The target is an HU family DNA-binding protein from Chloroflexota. Its binding site runs from a patch at the end of a helix out along an arm of strands and loops, where basic side chains mix with hydrophobic ones.

Target sequence: MINLRKNDMSARVAAKLGVSRTQGDEALNAVLDTIQEALANGDRVVLTGFGSFEIRNVKARKVRPIRGGKAGSLLTVPEHKRVGFKAGAELSKAAN

Starting binder, a 64-residue miniprotein: HPPNMLEQLAEYDNFLRRNLAEEVKEVHKGDERAIRIVNRLYEEAKTFDDFAEMLMEELGMEEV

Predicted structure:
């Protein structure tokens, strides 16, 4: 197993397109920037055959200390948002 | 320029982390070990989600 970083992926993109390493960097950055810009606008990004990106709402949770803490204490982990990715069927199948 | 959705998320994340840290410290007032744990996790966590999960695990909290 190896850890592929952005530079490794850019080189592979360049190879697939038959272009220079610089053009590979530009292509990968253009895709990533486009996704980031869409999410920055609150849009959902669906890349059929790959997966989807969206901002998700995480519901509030009420929690109680089991160990220590002031007796009868109740804390709220508030509702918040996060960026989520969901792999599409083709990508999920490749993992098996 | 006005903050975009990702900038809004980052700002709110910081606000939530500060508020939760303060609340957890108040619940554990006088417990120096718990206070040190909160302070350490506040610096180690990368997001509010990470911070909340790490707190619940290390201090022992259950969802009600």
């Amino acid at each position: 197993m190896i850890n592929l970083r952005k530079n490794d992926m850019s080189a592979r993109v360049a190879a697939k397109l038959g272009v220079s390493r610089t053009q590979g960097d530009e292509a990968l950055n253009a895709v990533l920037d486009t996704i980031q810009e869409a999410l920055a606008n609150g849009d959902r990004v669906v890349l059929t055959g790959f997966g989807s990106f969206e901002i998700r709402n995480v519901k509030a949770r009420k929690v109680r200390p089991i160990r220590g803490g002031k007796a009868g204490s109740l804390l709220t982990v508030p509702e918040h948002k996060r960026v989520g990715f969901k792999a599409g069927a083709e990508l999920s199948k490749a993992a098996n | 320029h006005p903050p975009n959705m990702l900038e809004q998320l980052a700002e709110y994340d910081n606000f939530l982390r500060r508020n939760l840290a303060e609340e957890v410290k108040e619940v554990h007032k006088g417990d120096e070990r718990a206070i040190r744990i909160v302070n350490r996790l506040y610096e180690e966590a990368k997001t509010f989600d990470d911070f909340a999960e790490m707190l619940m695990e290390e201090l022992g909290m259950e969802e009600v």

All structures and binding effects described here were predicted by computation, and none was measured.

In the starting model, the binder's first helix stretched from target Ala40 to the loop around target Gly69. Its third helix faced target Arg61, His80 and Arg82, and a short C-terminal strand paired with the target's arm. Each step was compared with the working design, the best variant up to that point, and its edits were kept only if they improved on it.

For the first edit, E58W, the predicted binding verdict was no real change. Binder Glu58, in the third helix, had made a backbone hydrogen bond to target Arg67. Tryptophan found no lasting partner, and binder Gly60 also lost its bond to Arg67, which suggested that these bonds were dispensable.

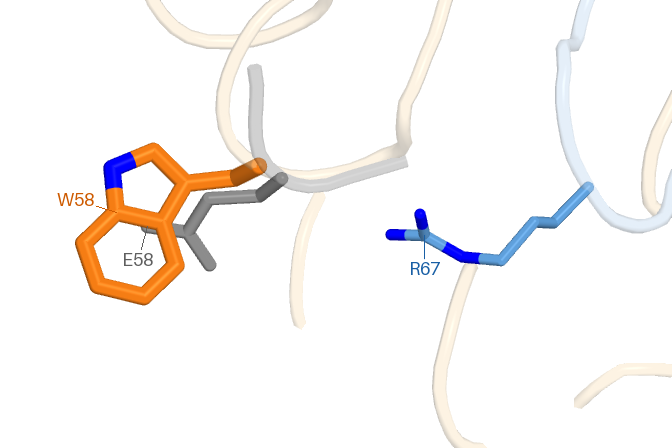
E58W beside target Arg67, with the old side chain in gray, the new one in orange and target residues in blue. Dashes in these pictures mark polar contacts in a single prediction; the text follows the consensus of the predictions, so the two can differ.

The computed outcome for V27L, in the first helix, was a wash. Binder Val27 had rested against target Gly69, Ser73 and Leu75 and bonded to the backbone of Lys70. Leucine kept only Ser73, but binder Leu20 and Glu23 now reached target Leu75, perhaps compensating.

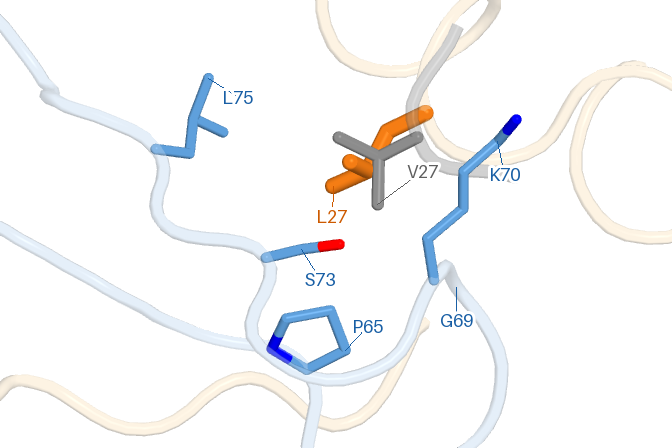
V27L with target Pro65, Gly69, Lys70, Ser73 and Leu75.

E62Q came next, and modelled binding held steady. In the binder's strand, glutamate and glutamine both paired with the backbone of target Arg64 and lay against Ile66. Neither contact calls for a negative charge.

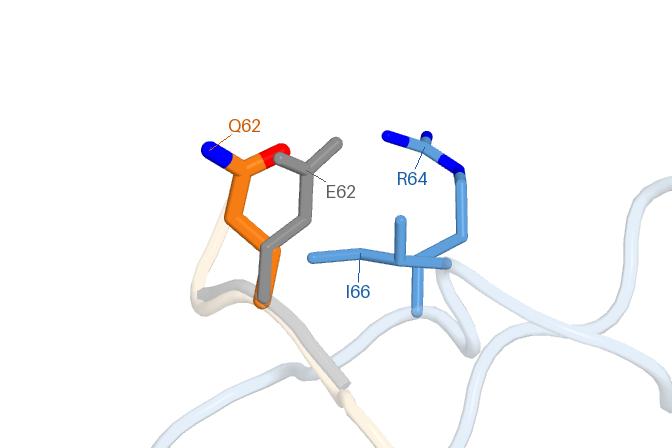
E62Q with target Arg64 and Ile66.

Relative to the working design, G60Q/E62R made the predicted interaction neither stronger nor weaker. In the loop before the strand, binder Gln60 kept glycine's backbone bond to target Ile66 and still bonded to Arg67, though no longer backbone to backbone. Binder Arg62 preserved the glutamate's contacts despite its opposite charge.

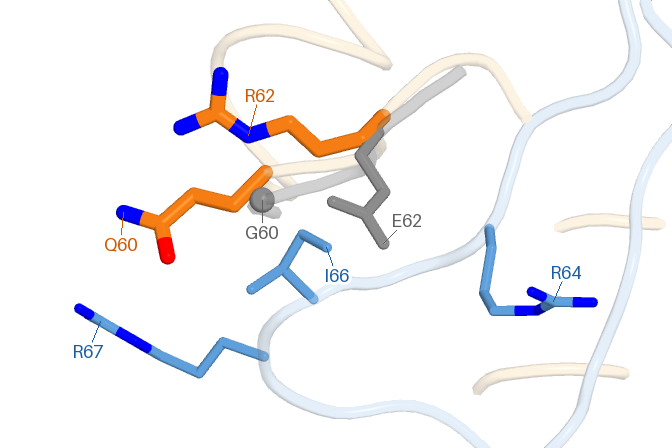
G60Q/E62R with target Arg64, Ile66 and Arg67.

The H1S/E63I variant paralleled the working design in computed binding. Neither residue at the binder's N-terminus engaged the target steadily. In the strand, binder Glu63 had leaned on target Arg61, whereas isoleucine only grazed Arg61, Lys62 and Val63. The bond from binder Gly60 to target Arg67 again disappeared without evident cost.

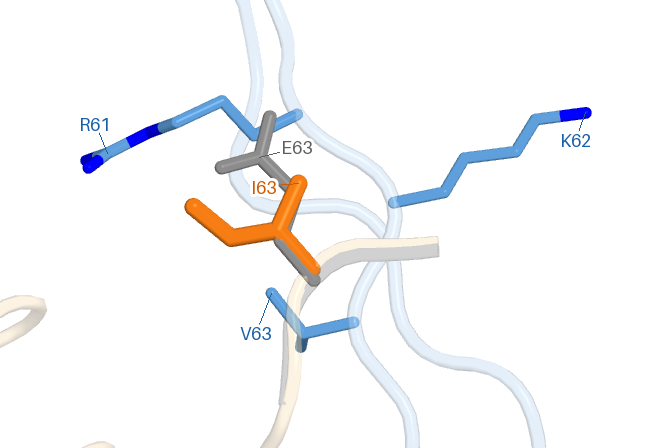
E63I with target Arg61, Lys62 and Val63.

When D49L was modelled, it appeared to impair binding severely. From the third helix, binder Asp49 had hydrogen-bonded to target His80, packed against it and formed a salt bridge with Arg82. Leucine can supply neither polar interaction, a likely cause, although the variant could not be placed reliably on the target.

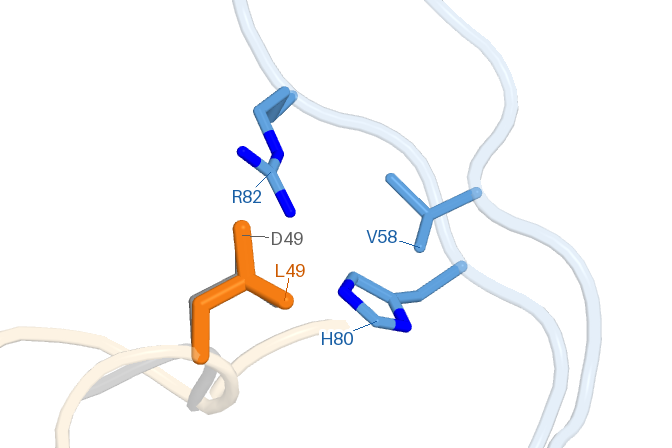
D49L laid onto the earlier design's pose, with target Val58, His80 and Arg82.

For E62I, the verdict was steady predicted binding. Isoleucine, a β-branched residue well suited to strands, kept the backbone pairing and packed against target Arg64 as well as Ile66. Binder Val64, meanwhile, lost touch with target Leu74.

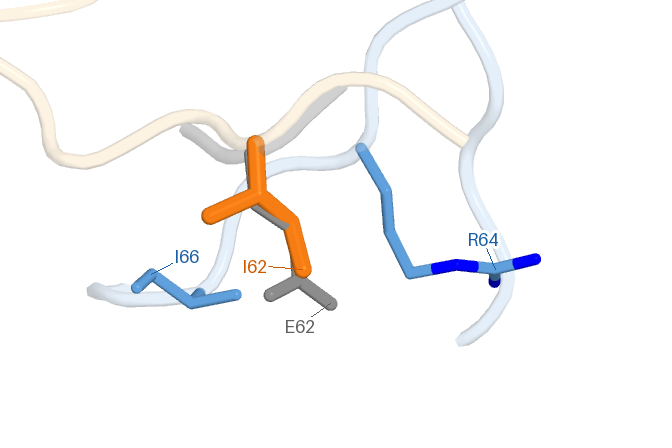
E62I with target Arg64 and Ile66.

Against the working design, E53D came out even in computed binding. The shorter acid still reached from the third helix to form a salt bridge with target Arg61, so the exact length seemed unimportant.

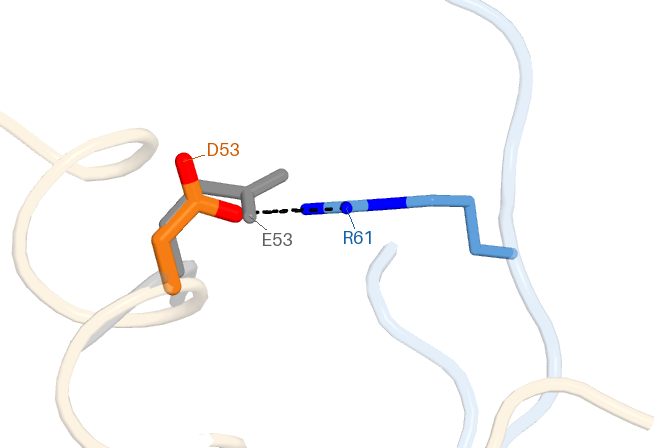
E53D with target Arg61.

With L9I, binding rose in the model. Both isomers, in the binder's first helix, nestled against target Ile55 and Lys81, so the contacts alone did not explain the gain. Branching nearer the backbone may have fitted that surface more closely. This variant replaced the starting sequence as the working design.

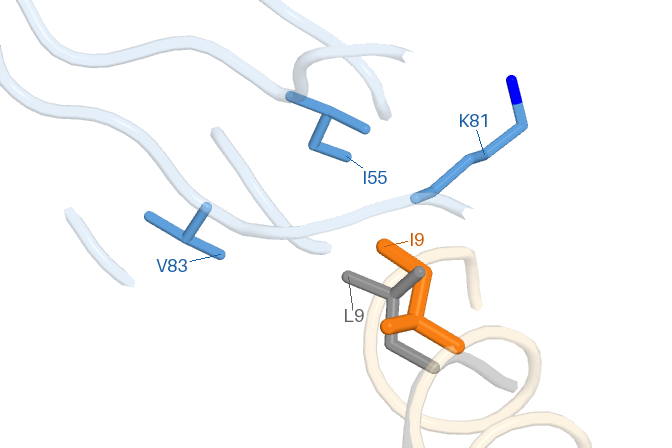
L9I with target Ile55, Lys81 and Val83.

Compared with that design, E58Y/M61F made the predicted interaction stronger. Binder Tyr58 retained the backbone bond to target Arg67. In the strand, Phe61 met the same target residues as methionine had (Val63, Arg64, Pro65 and Leu75), a largely nonpolar surface that a rigid ring might cover well. Binder Val27 and His28 gained contact with target Pro65 and Gly68, respectively, while binder Gly60 lost its bond to Arg67. This step alone could not divide the credit, and both edits were carried forward.

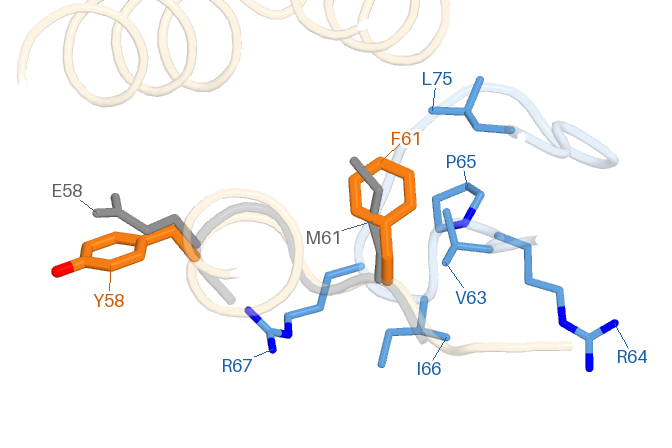
E58Y/M61F with target Val63, Arg64, Pro65, Ile66, Arg67 and Leu75.

The L6Q/Y12F variant underperformed the working design in modelled binding. In the first helix, binder Leu6 had covered target Gln36, Leu39 and Ala40, but polar glutamine reached only Ala40. Phenylalanine lost the contact that binder Tyr12 had made with target His80. Nearby, binder Asn4 left target Ala40, and binder Met5 lost its backbone bond to Ala40 and its packing against Ile55. New links from binder Glu26 to target Lys70 and from binder Leu59 to target Arg67 apparently did not compensate. Either edit could have been responsible.

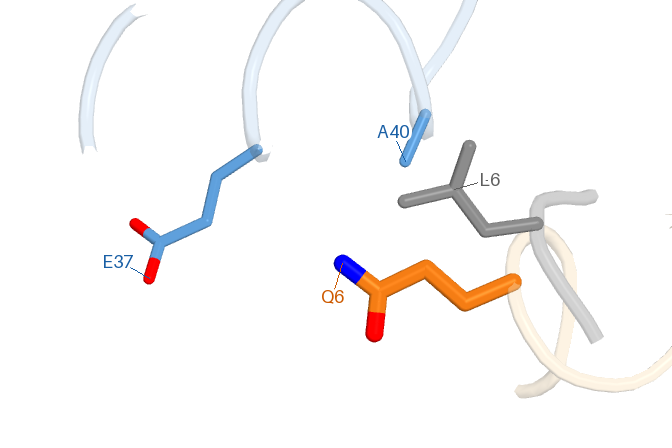
L6Q with target Glu37 and Ala40, the old binder laid onto the new pose.

Modelled on its own, the reversion F61M appeared to weaken binding. Methionine touched the same target residues, but binder Val27 lost target Pro65 and binder Tyr58 lost its bond to target Arg67. Because the tyrosine remained, this step isolated a benefit of Phe61, possibly through support of the surrounding interface. The phenylalanine stayed.

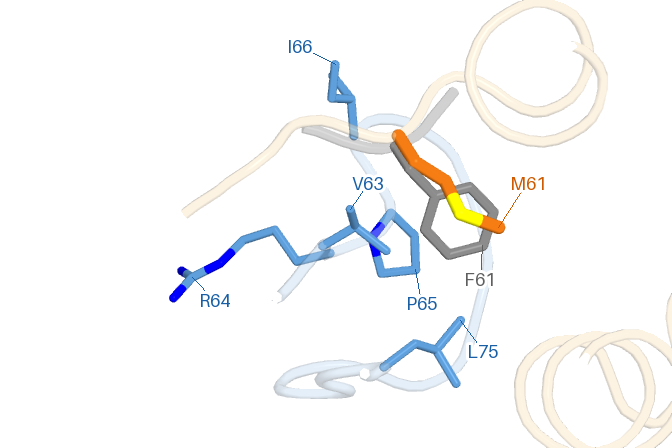
F61M with target Val63, Arg64, Pro65, Ile66 and Leu75.

The predicted verdict on F48I was improved binding. In the third helix, binder Phe48 had contacted target Val77, Pro78 and His80, and isoleucine gave up Pro78. Binder Leu20 and Glu23 settled onto target Leu75, while binder Asp49, Tyr58 and Val64 lost, respectively, packing against target His80, the bond to Arg67 and contact with Val63. The smaller side chain may have let the first helix sit closer to the arm. Ile48 joined the working design.

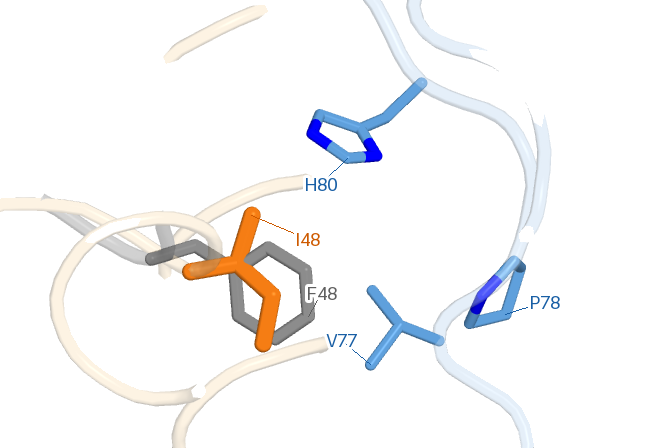
F48I with target Val77, Pro78 and His80.

Against this new working design, the computed outcome for N4R/I9M was a large loss. Binder Arg4, in the N-terminal loop, still touched target Ala40, and binder Met9 kept target Ile55 and Lys81 while adding Arg82. These contacts did not account for the drop. Extra positive charge near a basic target, or a more flexible side chain at position 9, might have contributed.

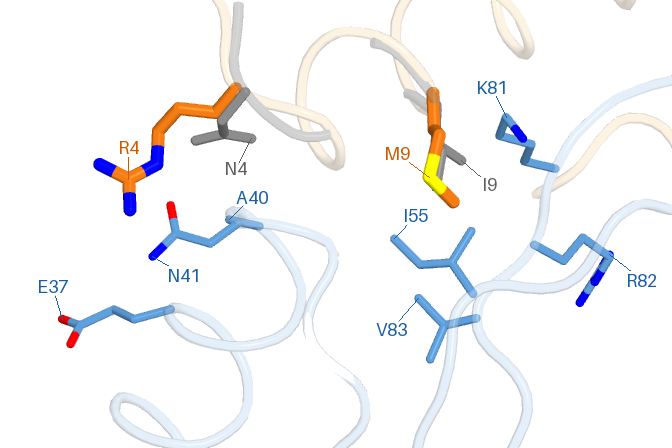
N4R/I9M with target Glu37, Ala40, Asn41, Ile55, Lys81, Arg82 and Val83.

E62W followed, and binding fell in the model. In the working design, binder Glu62 now formed a salt bridge with target Arg64. Tryptophan kept the backbone pairing and the packing against Arg64 and Ile66 but lost that bridge. The tolerated glutamine, arginine and isoleucine had been tried in a design without the bridge, which may explain the difference, as may tryptophan's bulk.

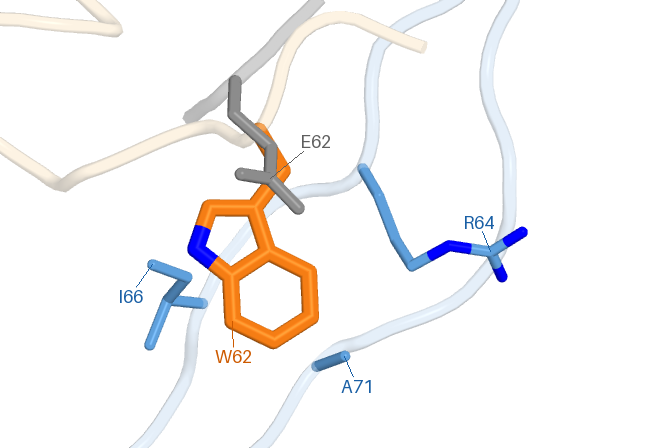
E62W with target Arg64, Ile66 and Ala71.

Relative to the working design, H28Q made the predicted interaction far weaker. Binder His28, in the first helix, had lain against target Gly68 and Gly69. Glycines leave their backbone exposed, which plausibly suits a flat ring better than a flexible amide, but the variant gave no trustworthy placement to confirm this.

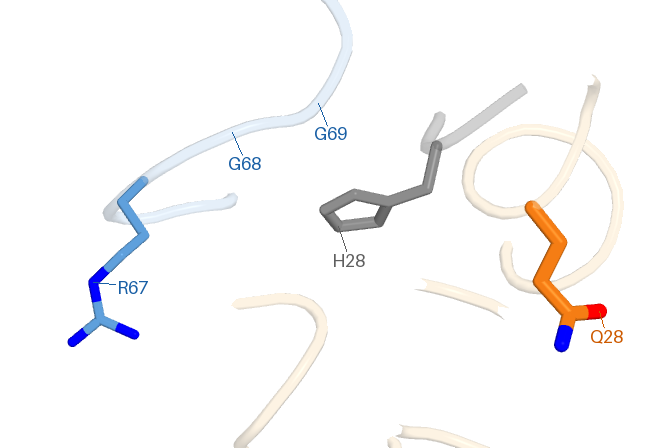
H28Q laid onto the earlier design's pose, with target Arg67, Gly68 and Gly69.

The N4I variant fell far short of the working design in computed binding. Binder Asn4 had rested on target Ala40, whereas isoleucine bonded to its backbone in place of binder Met5. Met5 also lost target Ile55, and binder Leu6 lost target Leu39. The start of the first helix seemed to have shifted, and a new contact between binder Thr47 and target Arg82 did not make up for it.

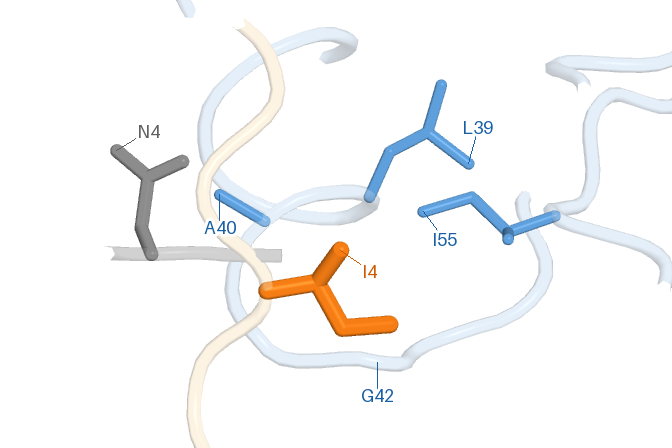
N4I with target Leu39, Ala40, Gly42 and Ile55.

The best design overall carried L9I/F48I/E58Y/M61F and ranked far above the start in predicted binding, with a confidently modelled interface.

Its sequence: HPPNMLEQIAEYDNFLRRNLAEEVKEVHKGDERAIRIVNRLYEEAKTIDDFAEMLMEYLGFEEV

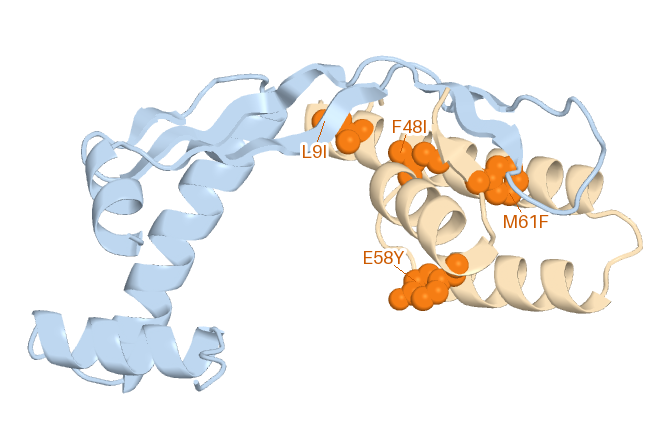
The whole final complex, with the target in pale blue, the binder in pale orange and side chains that differ from the start as orange spheres.

Taken together, the predictions favored hydrophobic side chains of particular shapes on the binder: Ile9 against target Ile55 and Lys81, Ile48 against target Val77 and His80, and Phe61 over target Val63, Pro65 and Leu75. They also favored keeping binder Asp49 by target His80 and Arg82, binder His28 against the glycine loop, and binder Asn4, Met5 and Leu6 around target Ala40, although Met5 was never edited and Leu6 changed only alongside Tyr12. Either acid served at binder position 53, and Tyr58 had no separately established benefit. The binder's strand kept its backbone pairing through varied side chains, with glutamate the safest choice at position 62. The models argued against leucine at 49, glutamine at 28, isoleucine at 4, tryptophan at 62 and a return to methionine at 61, as well as the pairs L6Q/Y12F and N4R/I9M.